The target was the bifunctional (p)ppGpp synthetase/guanosine-3',5'-bis(diphosphate) 3'-pyrophosphohydrolase of a Candidatus Brocadiia bacterium, possibly just one domain of it.

Target sequence: MTKFFFFSNLKNMNIEALVDLLHHGQMRKTGEPYTSHLYAVRNILIEEGINDKAILESALLHDTLEDSDITREYLSLWFGNQVAGIVEAVTKSPSWNTSYCRMKSNLSEMQLAWIKYPEAILVKMADRLHNLRTIQGLPPHKWPLYLEETKTHLLPLFSQIMNNRLVRCLSFLAVMESLLSKLQQEIKKIEKSF

Starting antibody Fv, with VH and VL each numbered sequentially: VH: QVQLVQSGAEVKKPGASVKVSCKASGYTFGVQIISWVRQAPGQGLEWMGWIFSNLGLFSYNQKLQGRVTMTTDTSTSTAYMELRSLRSDDTAVYYCARMPLLFLMIFLYWGQGTLVTVSS VL: DIVMTQSPDSLAVSLGERATINCKSSQSLYDSNFGLDPLTWYQQKPGQPPKLLIYWASTRQSGVPDRFSGSGSGTDFTLTISSLQAEDVAVYYCQSFYGDIATFGQGTKLEIK

Here is the predicted structure of the unmutated complex.
Amino acid sequence: MTKFFFFSNLKNMNIEALVDLLHHGQMRKTGEPYTSHLYAVRNILIEEGINDKAILESALLHDTLEDSDITREYLSLWFGNQVAGIVEAVTKSPSWNTSYCRMKSNLSEMQLAWIKYPEAILVKMADRLHNLRTIQGLPPHKWPLYLEETKTHLLPLFSQIMNNRLVRCLSFLAVMESLLSKLQQEIKKIEKSF
Amino acid sequence: QVQLVQSGAEVKKPGASVKVSCKASGYTFGVQIISWVRQAPGQGLEWMGWIFSNLGLFSYNQKLQGRVTMTTDTSTSTAYMELRSLRSDDTAVYYCARMPLLFLMIFLYWGQGTLVTVSS
Amino acid sequence: DIVMTQSPDSLAVSLGERATINCKSSQSLYDSNFGLDPLTWYQQKPGQPPKLLIYWASTRQSGVPDRFSGSGSGTDFTLTISSLQAEDVAVYYCQSFYGDIATFGQGTKLEIK
């Protein structure tokens, strides 16, 4: 049997196995593996009719730049430039918990990234939709702030970028519109439980 | 930000053992590939081995011939290197370094180093 | 076992001039699964751990000044500092990774002339 060199052969690992390894031991607040969130985000996009390999891989990988020491260059080597660009664009999402000045700077940078990689909008919408559907993972006193962030900051930003001429020509614009509607419906559903 | 913080300097006699710790922080989950590298005074860098605890894999420099054991404690995010049967030429600064999983083959983050002095 | 040999062992270069450090491996480092040479350059200043400069033979790490560049493939690799600055005084190491084993060159001490 030929000697197996572990590091040289890591590139042959399928993406689900690699994602499971990258997030090993990471748990959601609800107690299940963090990767269940990543698979759910991908499944939302599949259910909306997305078949694009780069978009679906980006959904699985969308937290790697936040929660690991992985760079865009590494993602590009492993998954190609489009996946790396989409994941980077998703990672540039604003933190609404930051100072006003940092938030304004982040918004400008993020808008440019999302126009360049509008597939990131799909991933971000699906990510937010899953988080809303699983909002019981947050303490109930945090729900009003999370809903306000979504309604007041995130959804208007999606709408603004979806009106960009380049984005309006995209084949998946109808999916963006469907996801935006589902986000609005989910917010109303949660608000009725108050 | 990623930080690796090592245990303090040690003075040992020949024939003793030393166990150096390396605590990792600044990242949120537990894939740890930790390599150990030593540097004798005025000398170059010598790789000692790496451990990938998540898969139970390791590789040691064969020149250390069964004197080295590398372990981890995932609950504390701490790696350990034990060197046994110490000799005076084991006097060195011992570094831990992190090898990111997808950032193969490089030592991206380094600990501050731990001086181990072996003298009679 | 792979042997990594750097040349020269030391050099002195005037401020603003080009410094060139060579690294040779005893066998090809090329990894066909990744399509790259896993050859890394580190800078080490006195009393400090090594600092990553260049990885995959030619890719500059984030935050490293663009005066640092790496080149080469297979067995022959070069680190170049295009315009030497005072803060570049250090020992430079190349490092291979092959067969799950890391190997360092002996180091090159860079001084200001």
């Amino acid at each position: 049997m030929t000697k197996f060199f572990f590091f040289s052969n890591l590139k042959n690992m399928n993406i689900e196995a690699l994602v499971d390894l990258l997030h090993h031991g990471q748990m959601r607040k609800t107690g299940e593996p963090y990767t269940s969130h990543l698979y759910a985000v991908r499944n939302i996009l599949i259910e909306e009719g997305i078949n694009d390999k780069a978009i679906l891989e980006s959904a699985l990988l969308h937290d790697t730049l936040e929660d690991s020491d992985i760079t865009r260059e590494y993602l590009s080597l492993w998954f190609g430039n489009q996946v790396a660009g989409i994941v980077e664009a998703v990672t540039k999402s604003p933190s609404w918990n930051t100072s006003y000045c940092r938030m304004k700077s982040n918004l400008s940078e993020m808008q440019l990234a999302w126009i360049k990689y509008p597939e990131a909008i799909l991933v971000k919408m699906a990510d937010r939709l899953h988080n809303l559907r699983t909002i019981q993972g947050l303490p109930p006193h945090k729900w009003p702030l999370y809903l306000e962030e979504t309604k007041t900051h995130l959804l208007p930003l999606f709408s603004q970028i979806m009106n960009n001429r380049l984005v309006r020509c995209l084949s998946f614009l109808a999916v963006m519109e469907s996801l935006l509607s589902k986000l609005q419906q989910e917010i109303k559903k949660i608000e009725k439980s108050f | 930000q990623v930080q690796l913080v090592q245990s303090g300097a040690e003075v040992k006699k020949p024939g003793a053992s030393v166990k150096v710790s390396c605590k990792a922080s600044g990242y949120t989950f537990g894939v740890q590939i930790i390599s150990w590298v030593r540097q004798a005074p005025g000398q170059g860098l010598e790789w000692m081995g790496w451990i990938f605890s998540n898969l139970g894999l390791f590789s040691y420099n064969q020149k250390l011939q069964g004197r080295v054991t590398m372990t981890t404690d995932t609950s504390t995010s701490t790696a350990y290197m034990e060197l046994r049967s110490l000799r005076s030429d084991d006097t060195a600064v011992y570094y831990c370094a992190r090898m990111p999983l997808l950032f193969l083959m490089i030592f991206l983050y380094w600990g501050q180093g731990t001086l181990v002095t072996v003298s009679s | 076992d792979i042997v990594m040999t750097q040349s020269p062992d030391s050099l002195a270069v005037s401020l603003g001039e080009r410094a060139t450090i060579n690294c040779k491996s005893s066998q090809s480092l090329y990894d066909s699964n990744f399509g790259l040479d896993p050859l890394t350059w580190y800078q080490q200043k006195p009393g400090q751990p090594p600092k990553l400069l260049i990885y995959w033979a030619s890719t500059r790490q984030s935050g490293v000044p663009d005066r640092f560049s790496g080149s080469g493939s297979g067995t022959d690799f070069t680190l170049t500092i295009s315009s030497l600055q005072a803060e570049d005084v250090a020992v430079y190491y190349c490092q291979s990774f092959y067969g799950d084993i890391a190997t360092f060159g002996q180091g090159t001490k860079l001084e200001i002339k």

All structures and binding changes here came from computational prediction, with nothing measured.

We began with VL N33D, which likely left complex formation unaffected. This CDR-L1 residue traded a hydrogen bond to the backbone of target S8 for a backbone hydrogen bond with target K11, while VL D31 and F34 also let go of S8. The exchange apparently broke even, and the starting design remained our reference.

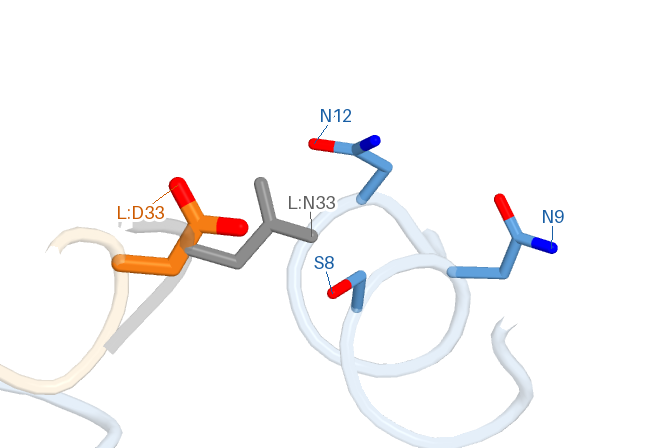
VL N33D near target S8, N9 and N12, with the old side chain gray, the new one orange and the target blue. In every panel, a dashed line is a polar contact in that particular model; the text follows the consensus of the predictions, so the two can differ.

In round two, VH N54S/VL D100Q was classified as affinity-reducing in the prediction. Serine still touched target H24, as asparagine had. In CDR-L3, D100 had hydrogen-bonded to the backbone of target F6 and F7, whereas glutamine bonded to F4 and F6. A short carboxylate may have suited that backbone better, though either mutation could have been responsible.

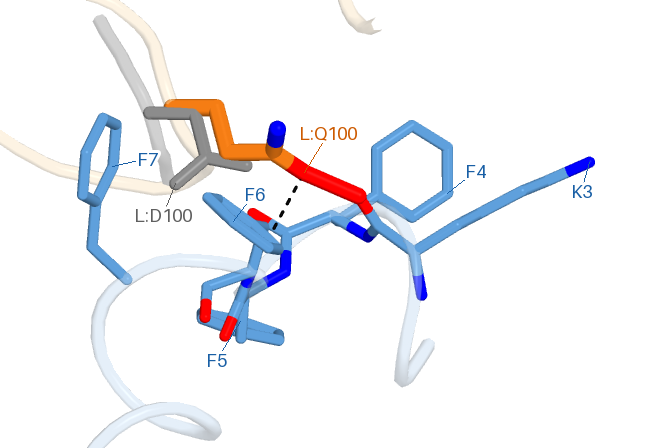
VL D100Q beside target K3 through F7.

Scoring of VH G30T/VL G99Y placed its predicted binding about level with the reference. Threonine only grazed target H24 and Q26. Tyrosine packed against target F5, which glycine had merely brushed, but hydrogen bonds to target S8 disappeared, perhaps cancelling the gain. Neither was kept.

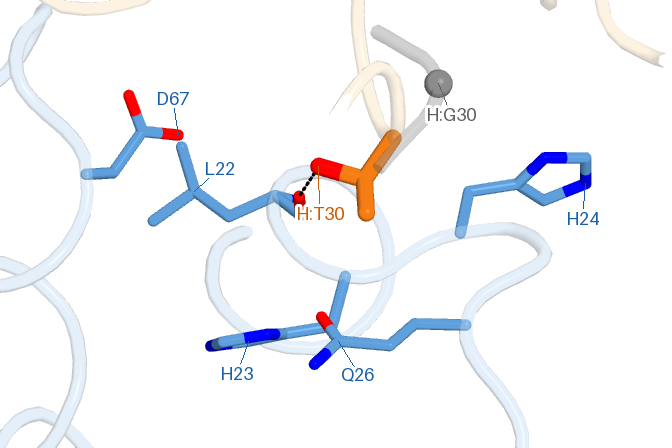
VH G30T near target L22, H23, H24, Q26 and D67.

After VH I33G/L55F, predicted binding was sharply reduced, and the antibody could not be placed reliably. VH I33 had rested against target F7, and VH L55 against target F6 and L21. Removing one hydrophobic side chain while enlarging another plausibly spoiled the fit.

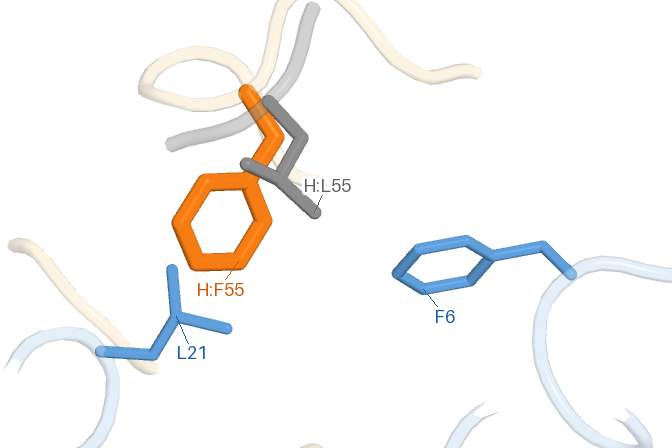
VH L55F with target F6 and L21.

In round five, VH V31P/N54P likely favored complex formation. In CDR-H1, valine had contacted target L21 and L22, and proline retained L22. In CDR-H2, position 54 stayed on target H24, and VH W50 gained target F6. Since several contacts were lost elsewhere, the benefit may have come from proline stiffening one or both loops. This pair became the reference.

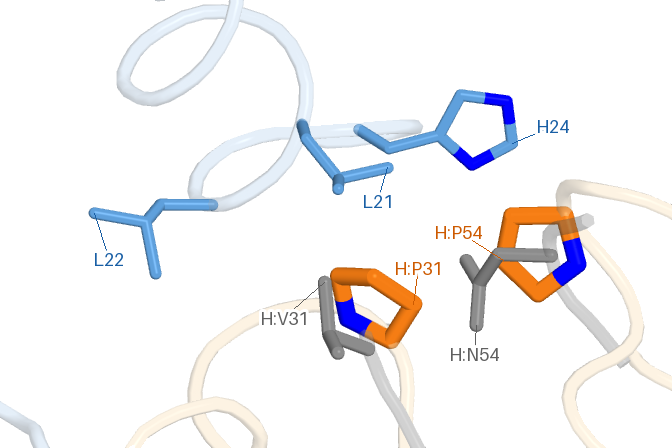
VH V31P/N54P with target L21, L22 and H24.

The next mutant, VL F97D, fell into the predicted affinity-reducing class. Phenylalanine had packed against target F7, while aspartate found no lasting partner. Because this mutation came alone, it argued directly for keeping the aromatic ring, presumably because a charge offered F7 no hydrophobic cover.

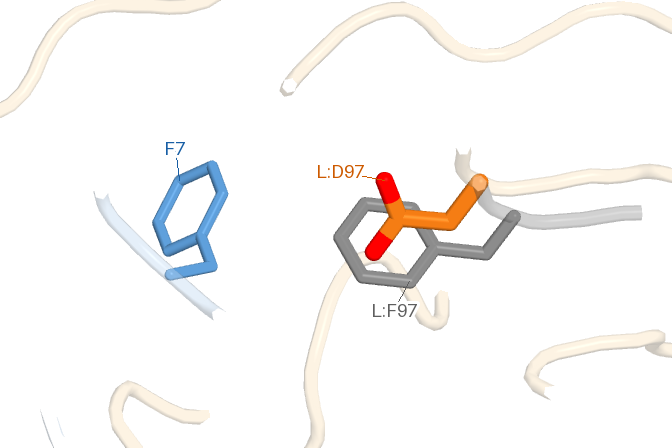
VL F97D beside target F7.

VH L55Y/L102K scored far below the reference for predicted binding, with no dependable bound arrangement. VH L102, in CDR-H3, had nestled among target L22, I70 and W78, with a backbone hydrogen bond to W78. Burying lysine there would probably have been costly, although an aromatic ring at VH 55 had also figured in the earlier collapse.

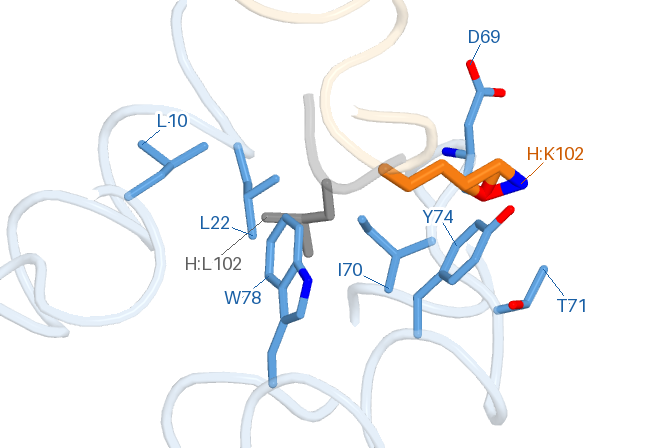
VH L102K amid target L10, L22, D69, I70, T71, Y74 and W78.

With VH L102R/VL F34L, modelled binding again dropped steeply, and the placement was uncertain. Arginine brought another positive charge to that greasy site, while leucine replaced a CDR-L1 ring that had covered target K11, L77 and W78. Either could have undermined the interface around W78.

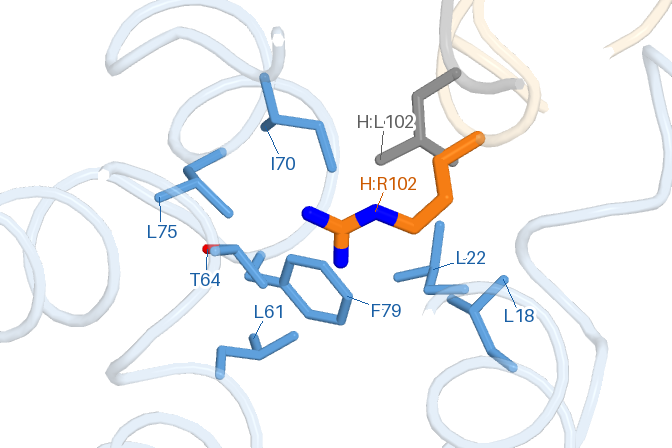
VH L102R with target L18, L22, L61, T64, I70, L75 and F79.

In round nine, VH L102G/VL G99R likely disfavored complex formation, though less severely. Glycine lost leucine's packing and hydrogen bond, only skimming target L10, Y74 and W78, while arginine lay against target F5. An empty site may have been more tolerable than a charged one, but every VH 102 replacement had come with a second mutation.

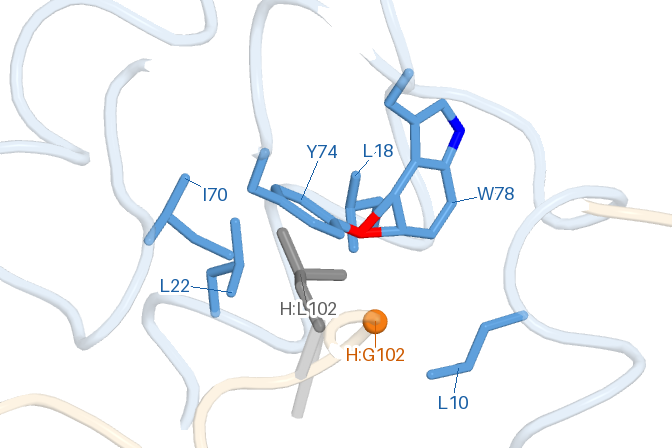
VH L102G with target L10, L18, L22, I70, Y74 and W78.

For VH G56D/VL Y98M, the computed classification was affinity-enhancing. Neither position, in CDR-H2 and CDR-L3 respectively, held a steady target contact before or after, and VH F29 lost target D67. The contacts did not explain this gain. Both mutations joined the reference.

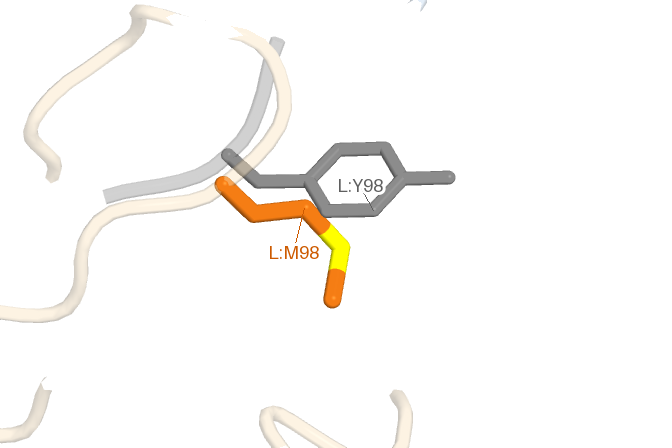
VL Y98M, with no target residue close enough to draw.

Scoring of VH F29R/VL P38I put predicted binding below the new reference. The CDR-H1 phenylalanine had spread across target L22, H23, T64, S68 and I70. Arginine instead lay along target D67 and S68 and hydrogen-bonded to the backbone of E66. VL 38 made no steady contact either way. Lost hydrophobic packing may have mattered, as may the loss of the hydrogen bond between VH L102 and target W78.

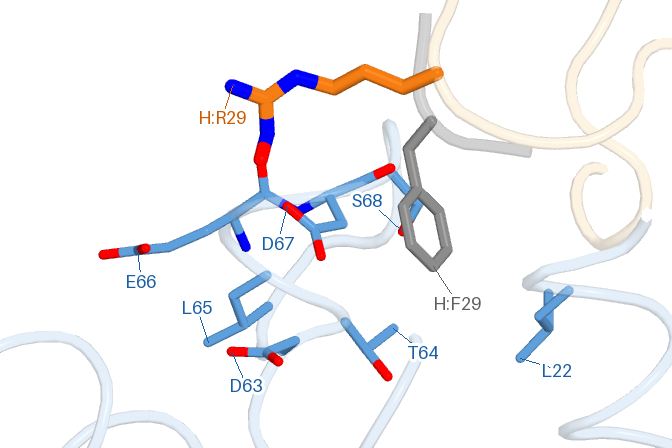
VH F29R with target L22 and D63 through S68.

Round twelve revisited VL N33D, and this time predicted binding was reduced. Aspartate kept asparagine's hydrogen bond to target S8 and added a backbone one with target K11, so the contacts offered no explanation. A mutation that had been neutral in one background was unfavorable in another.

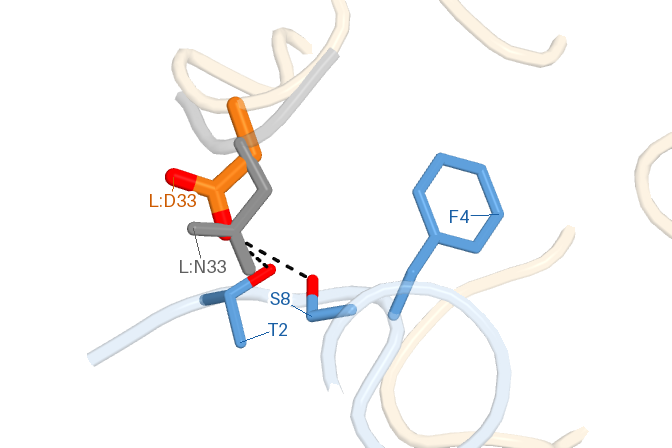
VL N33D near target T2, F4 and S8.

VH F103G likely favored complex formation. This CDR-H3 phenylalanine had packed against target D69, I70 and Y74, and glycine kept just a glancing touch on Y74. However, VH P100 and L102 now both reached Y74, and VH R98 regained its salt bridge with D69, although VH F29 shed contacts. Removing the ring seemed to let its neighbors settle against the target. We carried the glycine forward.

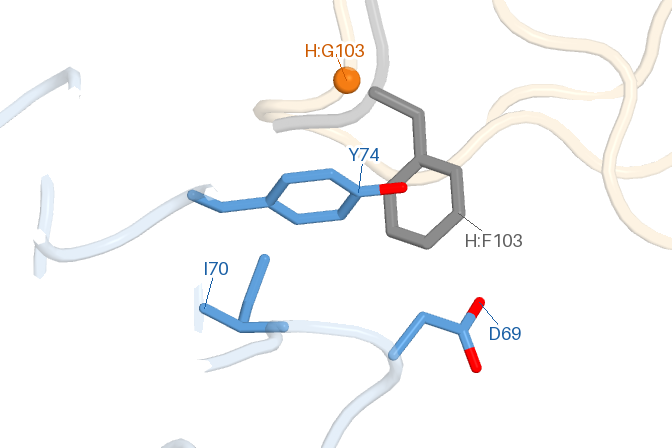
VH F103G with target D69, I70 and Y74.

The mutant VH G103I/VL D100E was classed as strongly affinity-reducing in the prediction. Isoleucine packed on target Y74 while VH P100 lost it, consistent with bulk at 103 getting in the way. Aspartate had engaged target F6, and the longer glutamate spread over F4 to F6, bonding to the backbone of F5 and F6. Those extra contacts did not rescue the pair, and the blame could not be divided.

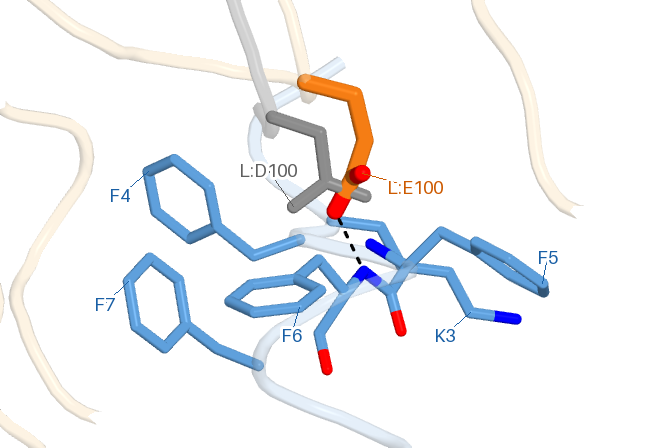
VL D100E beside target K3 through F7.

On its own, VL W56M scored below the reference for predicted binding. The CDR-L2 tryptophan had spanned target E73, Y74 and L77, and methionine kept only the latter two. That helix face apparently preferred a broad, rigid ring to a slim, flexible chain.

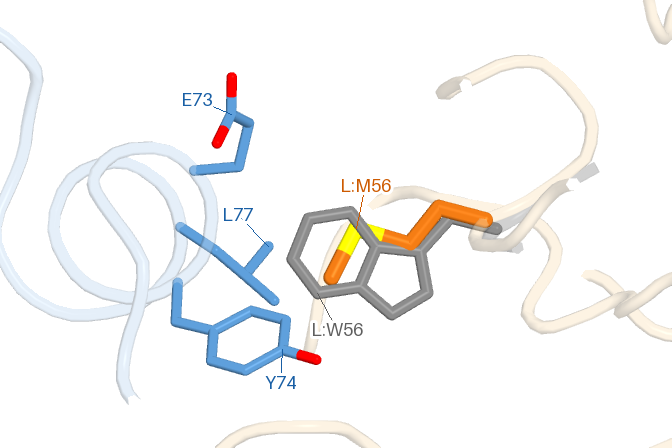
VL W56M against target E73, Y74 and L77.

After VH P31V/M99Y, binding was expected to be weaker. By now proline touched target L21, L22 and H24, and restoring valine gave up H24. Tyrosine packed against target F7, which M99 had scarcely reached, but VH M105 lost its own contact there. This fitted a useful role for the proline without isolating it.

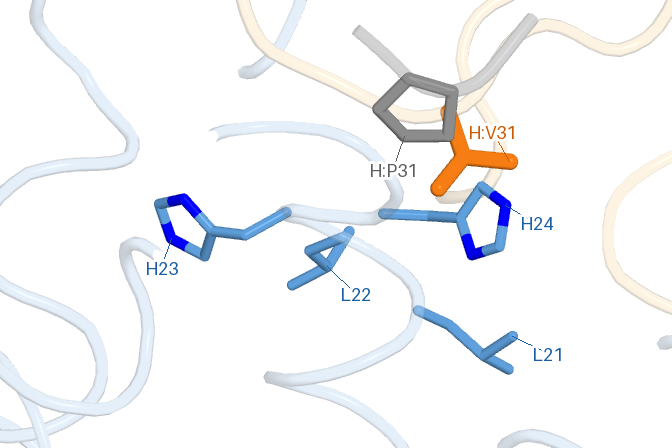
VH P31V with target L21 through H24.

The best design was therefore the one from round thirteen, carrying VH V31P/N54P/G56D/F103G and VL Y98M. Its predicted binding was far better than that of the start, with a confidently modelled interface.

Final sequence: VH: QVQLVQSGAEVKKPGASVKVSCKASGYTFGPQIISWVRQAPGQGLEWMGWIFSPLDLFSYNQKLQGRVTMTTDTSTSTAYMELRSLRSDDTAVYYCARMPLLGLMIFLYWGQGTLVTVSS VL: DIVMTQSPDSLAVSLGERATINCKSSQSLYDSNFGLDPLTWYQQKPGQPPKLLIYWASTRQSGVPDRFSGSGSGTDFTLTISSLQAEDVAVYYCQSFMGDIATFGQGTKLEIK

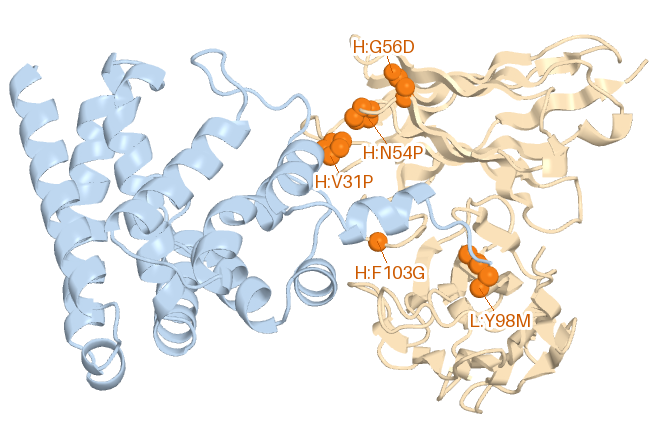
The whole final complex, with the target pale blue, the binder pale orange and side chains that differ from the start as orange spheres.

So what did this target want? The predictions favored hydrophobic cover for target F6 and F7, supplied by VH I33, W50, F52, L57 and M105 and by VL F97. They favored leucines at VH 55, 101 and 102, which together reached target L10, L21, L22, I70 and W78. Aromatic side chains suited the helix from target E73 to W78, where VL F34, Y55 and W56 lay. The polar anchors were VH R98 on target D69 and the short VL D100 on the backbone of target F6.

The predictions also favored glycine at VH 103 and, as pairs, the prolines at VH 31 and 54 and the unexplained VH D56 with VL M98. The clearest things to avoid were aspartate at VL 97, methionine at VL 56 and, in the later background, aspartate at VL 33. Paired mutations further cautioned against charging or emptying VH 102, putting rings at VH 55, lengthening VL 100 and refilling VH 103. Throughout, extra contacts alone were a poor guide to predicted binding.